# Antibody edits at the surface of an AraC/XylS-type helix-turn-helix domain

Target, an HTH AraC/XylS-type domain-containing protein from Bacilli: MNENDTKRLVNKTEDYIEQHLADPITLAELAANVHLSPFHFHRIFTQYSDETLKAFVTRFKLERAAIYFGISNGQVTD

Starting binder, an antibody Fv: VH: QVQLQQSGAELVRPGTSVKVSCKASGYTFTDYTMQWIKQRPGQGLEWIGVIFLEFDFSDYNANFKGKATLTADKSSSIVYMQLSSLTSDDSAVYFCARAKNEDDTYLAYWGQGTTLTVSS VL: DVVMTQTPLSLPVSLGDQASISCSSSQSLLSSKGDNLLHWYLQKPGQSPKLLIYKASNRASGVPDRFSGSGSGTYFTLKISRVEAEDLGVYFCSQGSFDTDTFGGGTKLEIK

Backbone model:
């Protein structure tokens, strides 16, 4: 898989996580979203990123939740 | 020091099941996957599957779906592989193996192997 | 499945010779990060495979510098500059880029 195809796959994964921020997300779901086996998806992801898949999903969920509530820019809404 | 210690040789009859163990030591068991490899003389090496110990999830080579089942006992740091409906084609040496780090594309640590003989 | 073709099947040598083993894959093993996910193992008689070279060219811990790996994409080579008795055994290449690992058929390095 070339670099552009990997970036497209990662973008689809991020979109899936954003659509399921309140839900537990399994490796199997992430892999199915991009039509790969869980093992193959895990390998592509670890070759793309310096962090574990679990850490990435957790961090992405928190960042997107913070944007939704305005926390990431230092604002607190009453 | 990372060590993978496998259970001893098995001699079993066709149509039965067998459970092979791989005891891990020298590292945090749940931080790494464990993979299984089959070696028959003249057939080379064949990947069976992987268990993700952090997620309690297993994935398999299509050729081994329904044949192999990977489980673990986290409290004792043991991975098990059960082979079902045994035939002579299942006679082989079986290895458990672990990657060096989270990058599981290559296998740095190997168990000593378990020889399985299926005879009628 | 990715087919790994390894040549030669048998490589008789004298101690001190250079040795060269080739491995080709039916699909590119180049990852998006730029790594070639091709690895080499040595299996000595009665032993488990041992990792020798990972990601085409990186020597595993404790592997002497007379071993070198090269190649990219679909064609890879393992070279031994001066064969020693401890190098004898069967060499396997493998790929780890897809949902199933596949291995070359092996090359037996043996004394003439």
């Amino acid at each position: 898989m070339n670099e552009n195809d990997t970036k497209r796959l990662v973008n689809k994964t991020e979109d899936y996580i954003e659509q399921h921020l309140a839900d537990p997300i399994t490796l199997a779901e992430l892999a199915a979203n991009v039509h790969l086996s869980p093992f193959h998806f895990h390998r592509i992801f670890t070759q793309y990123s310096d962090e574990t898949l679990k850490a990435f999903v957790t961090r992405f969920k928190l960042e997107r939740a913070a944007i939704y509530f305005g926390i990431s820019n230092g604002q607190v809404t009453d | 020091q990372v060590q993978l210690q496998q259970s001893g040789a098995e001699l079993v009859r066709p149509g039965t099941s067998v459970k092979v163990s791989c005891k891990a030591s020298g590292y945090t068991f749940t931080d790494y996957t464990m993979q299984w490899i089959k070696q028959r003389p003249g057939q080379g090496l064949e990947w069976i599957g992987v268990i993700f110990l952090e997620f309690d999830f297993s994935d398999y080579n299509a050729n081994f779906k329904g044949k192999a089942t990977l489980t673990a006992d986290k409290s004792s740091s043991i991975v098990y592989m059960q082979l079902s409906s045994l035939t002579s084609d299942d006679s082989a040496v079986y290895f458990c193996a672990r990657a060096k780090n989270e990058d599981d594309t290559y296998l740095a640590y190997w168990g000593q192997g378990t020889t399985l003989t299926v005879s009628s | 499945d990715v087919v790994m073709t390894q040549t030669p099947l048998s490589l008789p040598v004298s101690l001190g010779d250079q040795a060269s083993i080739s491995c080709s894959s039916s699909q590119s093993l180049l990852s998006s990060k730029g790594d070639n996910l091709l690895h080499w193992y040595l299996q000595k008689p009665g032993q488990s495979p041992k990792l020798l070279i990972y990601k085409a060219s990186n020597r595993a811990s404790g592997v002497p510098d007379r071993f070198s790996g090269s190649g990219s994409g679909t064609y890879f080579t393992l070279k031994i500059s001066r064969v020693e008795a401890e190098d004898l055994g069967v060499y396997f290449c493998s790929q780890g880029s897809f949902d199933t690992d596949t291995f070359g058929g092996g090359t037996k390095l043996e004394i003439k």

The site comprised the target's N-terminus, the region from I25 to L30 and much of the stretch from S37 to V57, a mix of helices and loops. Numbering is sequential along each chain. Binder residues are labelled heavy or light, and unlabelled residues belong to the target.

All structures were computed, and each effect came from comparing modelled interfaces, not from measurement. Each design was built on the baseline, the best design up to that point.

## 1. Light D101Y

Light D101, in CDR-L3, became tyrosine. The aspartate had no assignable contacts because the starting antibody could not be placed reliably on the target. Relative to this baseline, light D101Y was predicted to bind worse and was dropped. Its placement was also uncertain, so no structural reason could be given.

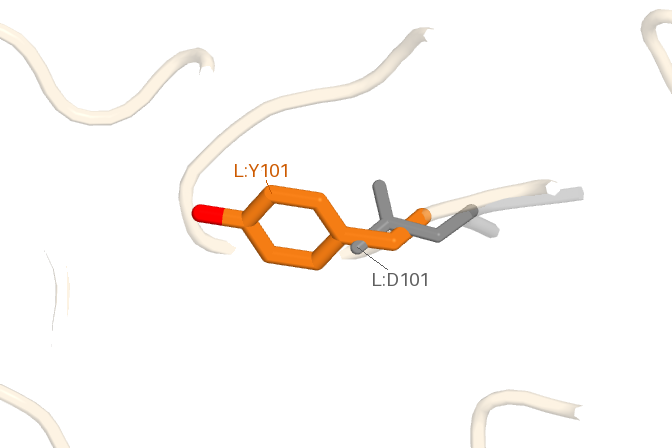
Light D101Y, with the old binder laid onto the new pose and no target residue near enough to draw; close-ups show the old side chain in gray, the new in orange and target residues in blue. In every panel, a dashed line is a polar contact in that particular model; the description keeps to bonds found in a majority of the models.

## 2. Heavy F55W

Heavy F55, in CDR-H2, became tryptophan, again without known contacts for the old residue. For predicted binding, the edit was beneficial, and the design became the baseline. The complex now had a defined pose, with heavy W55 against T26, L27, L53 and K54. The broad indole ring may have helped settle the antibody on this largely nonpolar patch.

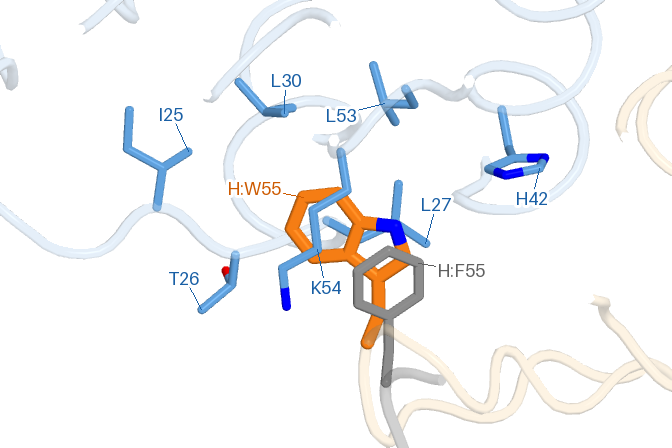
Heavy F55W with target I25, T26, L27, L30, H42, L53 and K54.

## 3. Heavy E102L

Heavy E102, in CDR-H3, lay against T52 and was replaced by leucine. The edit improved the predicted affinity and was carried forward.

Heavy L102 packed on H42 and T46, and heavy D103 came against T46 and Q47. Heavy E54 traded a backbone hydrogen bond to K54 for a hydrogen bond to T52, while heavy D104 lost its bonds to H42 and R43. Removing a negative charge near the target's D50 and E51 may have helped, as may the nonpolar packing.

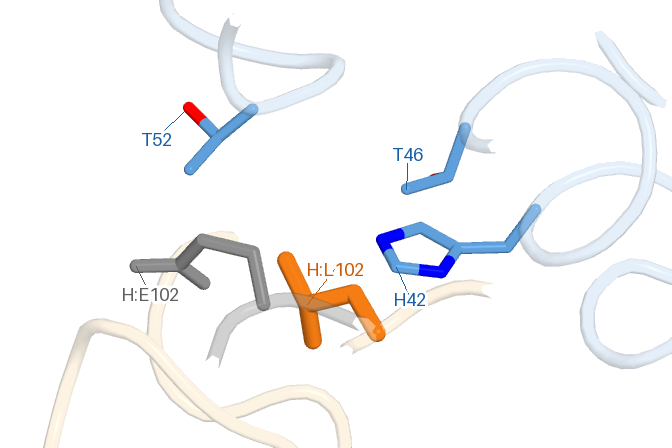
Heavy E102L with target H42, T46 and T52.

## 4. Heavy E54I and light S97D

Heavy E54, in CDR-H2, hydrogen-bonded to T52 and packed on T52 and K54. Light S97, in CDR-L3, made a backbone hydrogen bond to H40. With isoleucine and aspartate in their respective places, predicted binding fell below the baseline, and neither edit was kept.

Light D97 retained the backbone bond, but heavy I54 made no lasting contact, and heavy F52 left P38. New backbone bonds formed from heavy D103 to Q47 and from light G96 to R43. Losing the glutamate was a plausible cause, although the paired edits could not be separated.

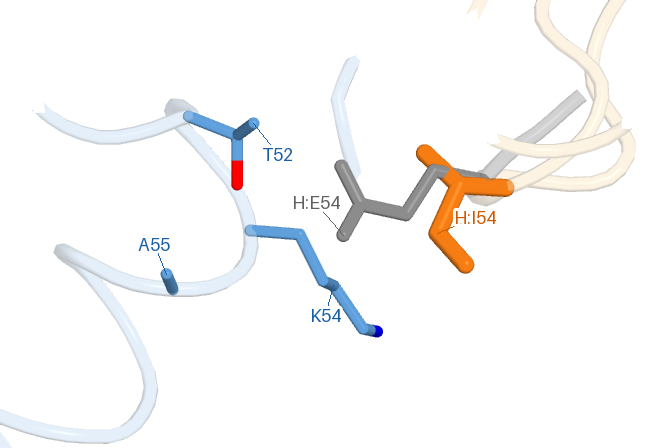
Heavy E54I with target T52, K54 and A55.

## 5. Heavy E54L

The same glutamate, which contacted T52 and K54, was changed to leucine alone. Relative to the baseline, the design was predicted to bind far worse and was discarded.

Heavy L54 touched K54 but not T52. Heavy F52 and heavy D59 lost P38, and heavy Q35 lost F39, despite new contacts from heavy D59 to S37 and F39 and from light K33 to the T46 backbone. An acidic group probably suited the neighbouring threonine and lysine better than a hydrocarbon did.

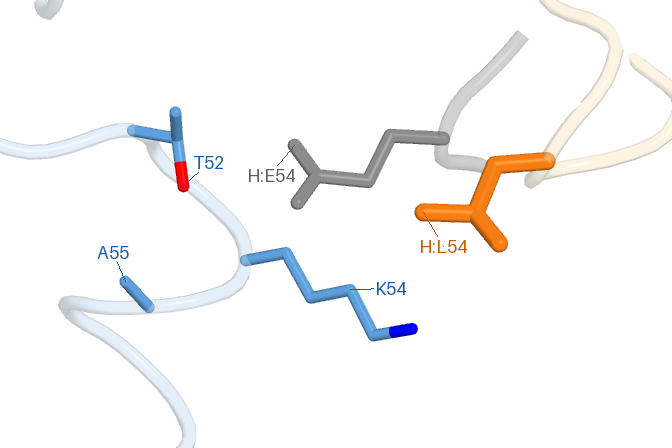
Heavy E54L with target T52, K54 and A55.

## 6. Heavy D103L and heavy D104K

In CDR-H3, heavy D103 packed on T46 and Q47, and heavy D104 grazed R43. They became leucine and lysine, respectively. For predicted binding, the pair was strongly detrimental, and the baseline stood.

The antibody no longer had a reliable pose. Removing both acids and placing a lysine near R43 may have caused repulsion, but neither edit was tested alone.

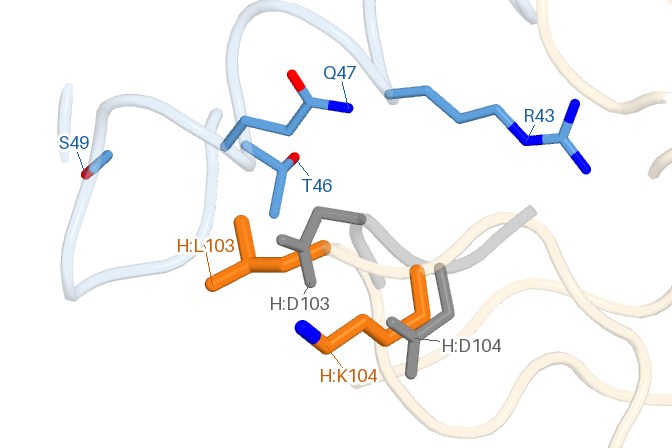
Heavy D103L and heavy D104K, laid onto the earlier design's pose, with target R43, T46, Q47 and S49.

## 7. Heavy F57A

Heavy F57, in CDR-H2, rested on A28 and P38 and was shortened to alanine. The edit improved the predicted affinity, giving a new baseline.

Heavy A57 had no persistent target contact, while heavy D59 gained packing on F39. The contacts did not readily explain the gain, though removing the ring may have let the loop sit more comfortably around P38 and F39.

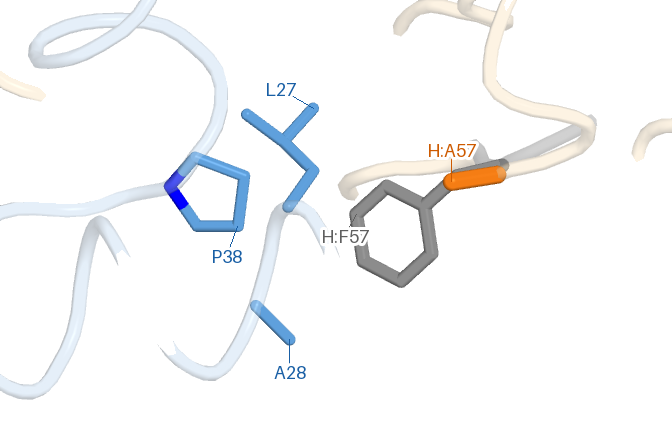
Heavy F57A with target L27, A28 and P38.

## 8. Light D101W

Light D101, which in this baseline packed on F39 and formed a salt bridge with R43, became tryptophan. Predicted binding dropped far below the baseline, and the edit was rejected.

Light W101 still packed on F39 but could not pair its charge with R43, having none. Heavy Q35 also lost F39, and light D99 lost its hydrogen bond to the S37 backbone. The missing salt bridge and the added bulk probably both contributed.

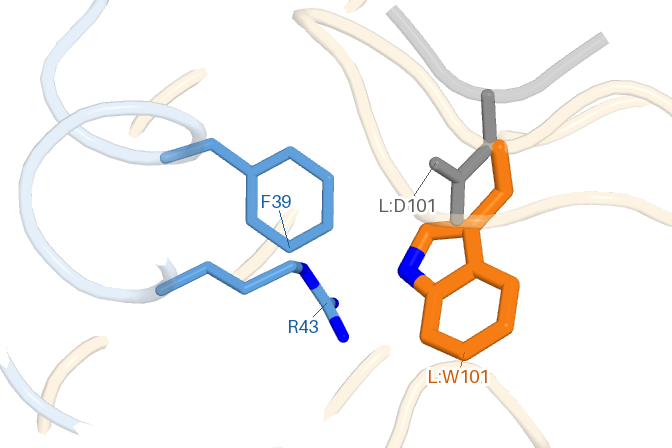
Light D101W with target F39 and R43.

## 9. Heavy T105E

Heavy T105, in CDR-H3, packed on R43 and was replaced by glutamate. Relative to the baseline, the design was predicted to bind worse and was not kept.

Heavy E105 stayed on R43 and added a hydrogen bond to Q47, but formed no salt bridge. Heavy L102 gained T52, while light D99 lost its bond to the S37 backbone. The contacts offered no clear explanation; another charge beside heavy D103 and heavy D104 may have been costly.

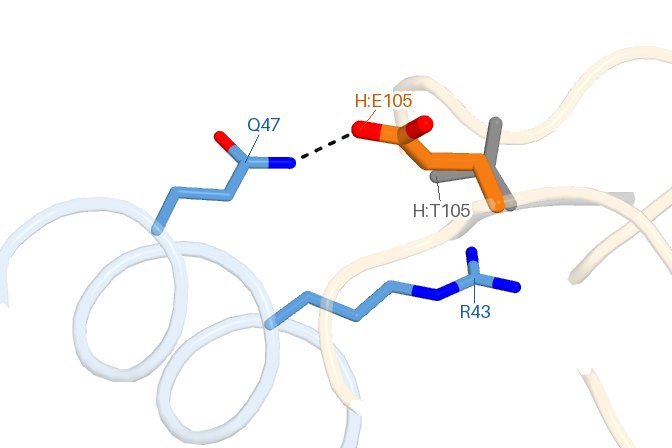
Heavy T105E with target R43 and Q47.

## 10. Heavy D104T and light S31N

Heavy D104 only brushed R43, and light S31, in CDR-L1, was marginally in contact with M1. They became threonine and asparagine, respectively. For predicted binding, the pair was beneficial, and both edits entered the baseline.

Heavy T104 hydrogen-bonded to R43 through its side chain and backbone, and light N31 hydrogen-bonded to Y48. Heavy L102 left H42 for E51 and T52 and made a backbone bond to T46. Heavy D103 lost T46, and heavy T105 lost R43. Turning marginal contacts into hydrogen bonds probably helped, but neither edit could be credited alone.

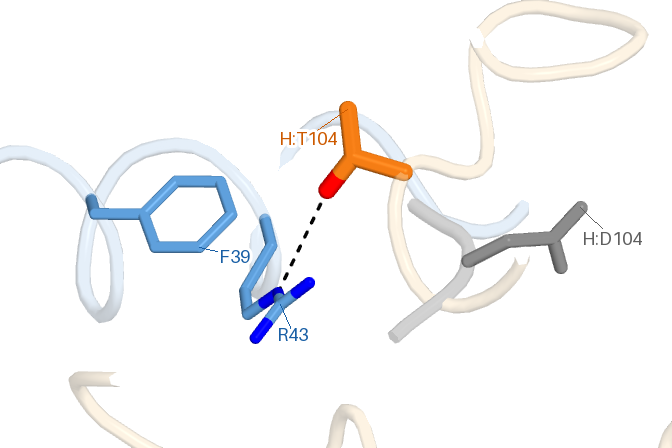
Heavy D104T with target F39 and R43.

## 11. Heavy W55L

Heavy W55, which now covered T26, L27, L30, L53, K54 and V57, became leucine. The edit severely compromised the predicted affinity, so tryptophan stayed.

Heavy L55 retained L27, L53 and K54 but lost the rest of the patch, while heavy A57 gained L27. Hydrophobicity alone was apparently insufficient, and a branched side chain may have fitted less well than a flat ring.

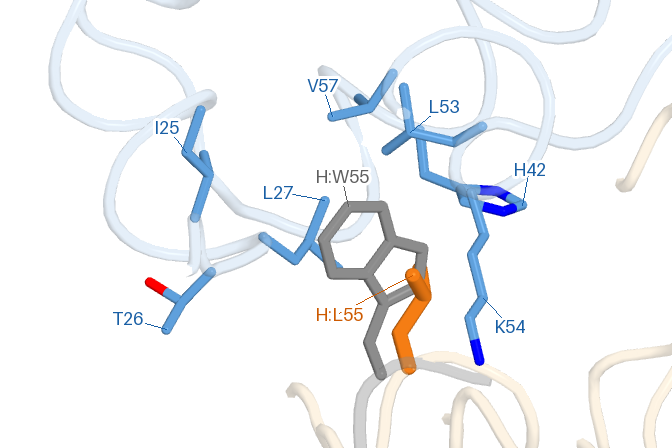
Heavy W55L with target I25, T26, L27, H42, L53, K54 and V57.

## 12. Heavy E54D and light T100Q

Heavy E54, hydrogen-bonded to T52 and packed on T52 and K54, became aspartate. Light T100, in CDR-L3 and at the fringe of R43, became glutamine. Predicted binding was about level with the baseline, which was retained.

Heavy D54 contacted only K54, and light Q100 skimmed F39 and R43. Heavy T104 gained F39, while heavy L102 lost its backbone bond to T46. Keeping an acid near K54 may have sufficed, although the two edits could have offset each other.

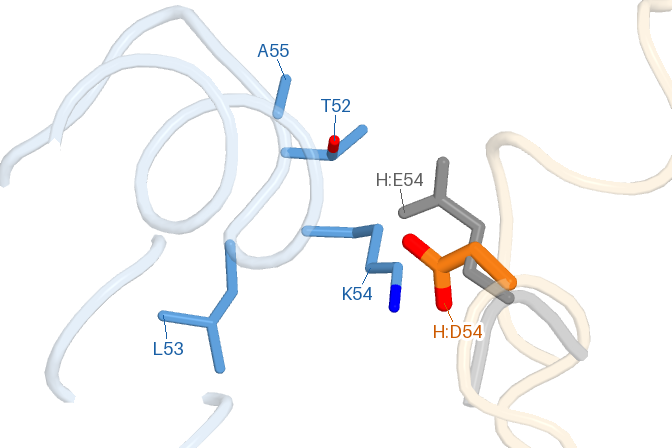
Heavy E54D with target T52, L53, K54 and A55.

## 13. Light D101F

Light D101, still salt-bridged to R43, became phenylalanine. Relative to the baseline, the design was predicted to bind worse and was set aside.

Light F101 packed on F39, and light T100 gained a backbone hydrogen bond to R43. These evidently did not make up for the lost charge pair. Tyrosine, tryptophan and phenylalanine had each fared worse than aspartate here.

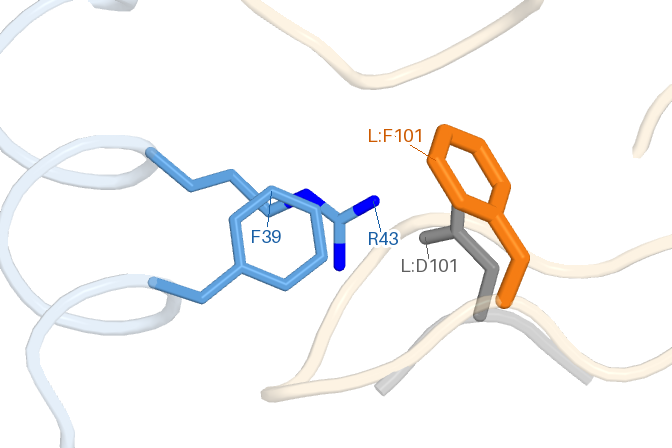
Light D101F with target F39 and R43.

## 14. Heavy F52Q

Heavy F52, in CDR-H2, packed among L27, P38, F39 and H42 and was changed to glutamine. For predicted binding, the edit was strongly detrimental, and it was dropped.

Heavy Q52 kept F39 and H42 and hydrogen-bonded to the latter, but lost L27 and P38. Heavy W55 also lost V57. Heavy T104, heavy T105 and light D99 gained packing on F39, R43 and H40, respectively. A polar amide was probably a poor match for this mostly nonpolar pocket.

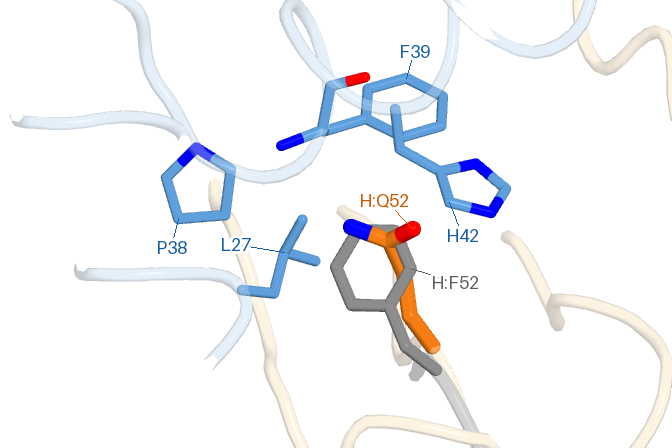
Heavy F52Q with target L27, P38, F39 and H42.

## 15. Heavy F52M

Heavy F52, with the same contacts to L27, P38, F39 and H42, became methionine. The edit roughly conserved the predicted affinity and did not displace the baseline.

Heavy M52 reached all of the same residues. Heavy L102, heavy T104 and light D35 added packing on T46, F39 and Y48, respectively. The pocket thus appeared to need nonpolar bulk, but not necessarily a ring.

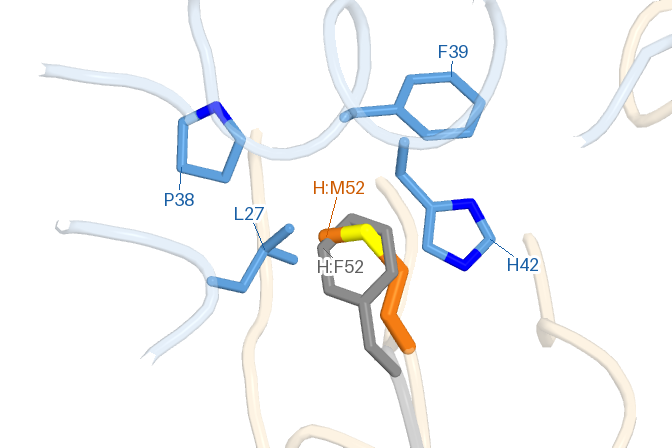
Heavy F52M with target L27, P38, F39 and H42.

## 16. Heavy W55F

Heavy W55, lying across T26, L27, L30, L53, K54 and V57, was returned to phenylalanine. Predicted binding was essentially flat against the baseline, and tryptophan was retained.

Heavy F55 touched L27, L53 and K54, and heavy L102 gained T46. Leucine had touched the same residues and fared far worse, so the contacts alone did not explain the difference; aromatic shape may have mattered. Tryptophan's advantage in design 2 apparently depended on context and had faded with the later edits.

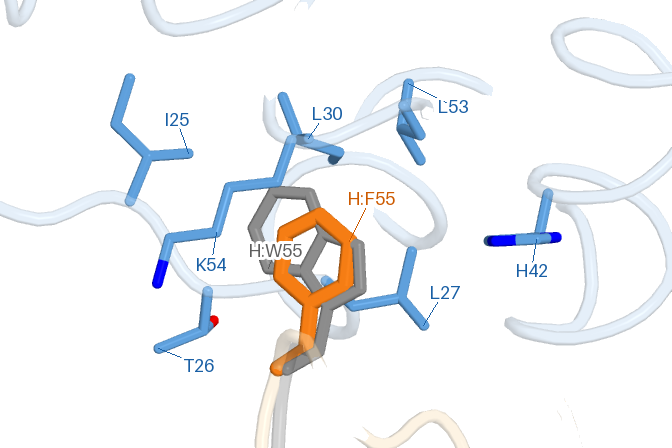
Heavy W55F with target I25, T26, L27, L30, H42, L53 and K54.

## 17. Heavy T104M

Heavy T104, bonded to R43 through both side chain and backbone, became methionine. Relative to the baseline, the design was predicted to bind worse and was rejected.

Heavy M104 kept the backbone bond and packed on F39, H42 and R43, and light D101 gained F39. The side-chain hydrogen bond was lost, suggesting that the threonine hydroxyl was worth more than the extra packing.

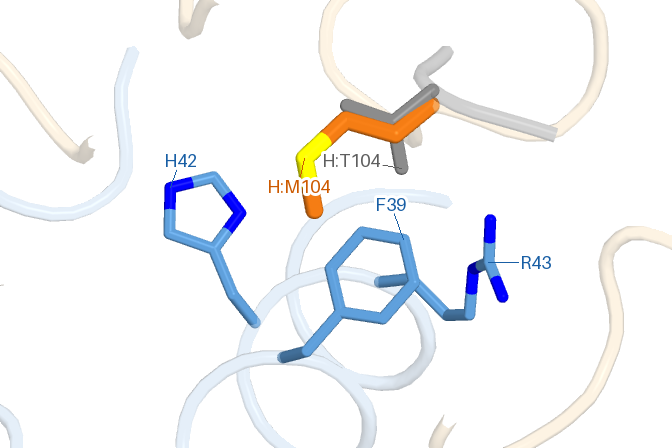
Heavy T104M with target F39, H42 and R43.

## 18. Heavy E54D

Heavy E54, still in contact with T52 and K54, became aspartate with no accompanying edit. For predicted binding, the edit was neutral, and the baseline was unchanged.

Heavy D54 packed on K54 but lost T52, and light S32 gained a backbone hydrogen bond to Y48. Since aspartate was tolerated and leucine was not, negative charge near K54 probably mattered more than the bond to T52.

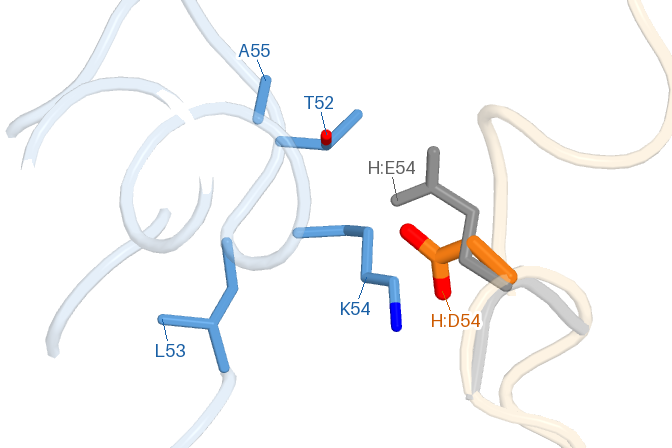
Heavy E54D with target T52, L53, K54 and A55.

## The best design and what the target favored

Design 10 was the best overall, carrying heavy F55W, heavy E102L, heavy F57A, heavy D104T and light S31N. It was predicted to bind far better than the starting antibody, with a confidently modelled interface.

Its sequence: VH: QVQLQQSGAELVRPGTSVKVSCKASGYTFTDYTMQWIKQRPGQGLEWIGVIFLEWDASDYNANFKGKATLTADKSSSIVYMQLSSLTSDDSAVYFCARAKNLDTTYLAYWGQGTTLTVSS VL: DVVMTQTPLSLPVSLGDQASISCSSSQSLLNSKGDNLLHWYLQKPGQSPKLLIYKASNRASGVPDRFSGSGSGTYFTLKISRVEAEDLGVYFCSQGSFDTDTFGGGTKLEIK

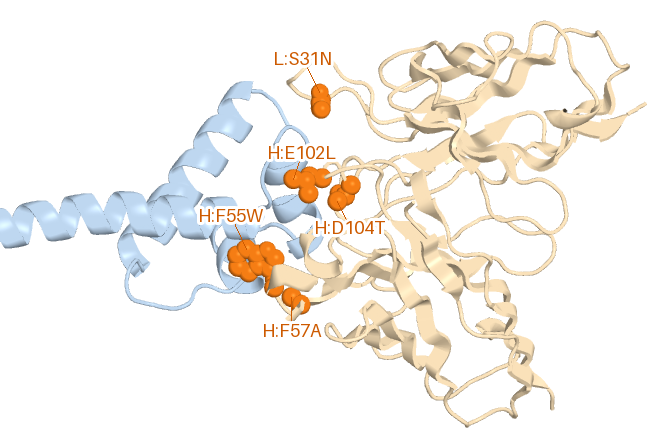
The whole final complex, with the target in pale blue, the binder in pale orange and side chains that differ from the start as orange spheres.

On the nonpolar part of the site, the predictions favored a large hydrophobic residue at heavy 52, phenylalanine or methionine, among L27, P38, F39 and H42. They favored an aromatic ring at heavy 55, tryptophan or phenylalanine, against L27, L53 and K54. Nearby, they preferred an acid at heavy 54 and alanine over phenylalanine at heavy 57. Heavy W47, heavy V50 and heavy D59 also packed on F39, but were not varied.

On the polar part, R43 was the focus, taking a salt bridge from light D101, hydrogen bonds from heavy T104, and backbone bonds from light G96 and light F98. The predictions favored that aspartate and that small hydroxyl side chain, along with leucine over glutamate at heavy 102 beside D50, E51 and T52. Light N31 bonded to Y48, though its own contribution was never isolated.

The predictions disfavored glutamine at heavy 52, leucine at heavy 54 or 55, aromatic residues at light 101, methionine at heavy 104, glutamate at heavy 105, and heavy D103L combined with heavy D104K. Overall, they rewarded a chemical match to each part of the surface more consistently than additional contacts.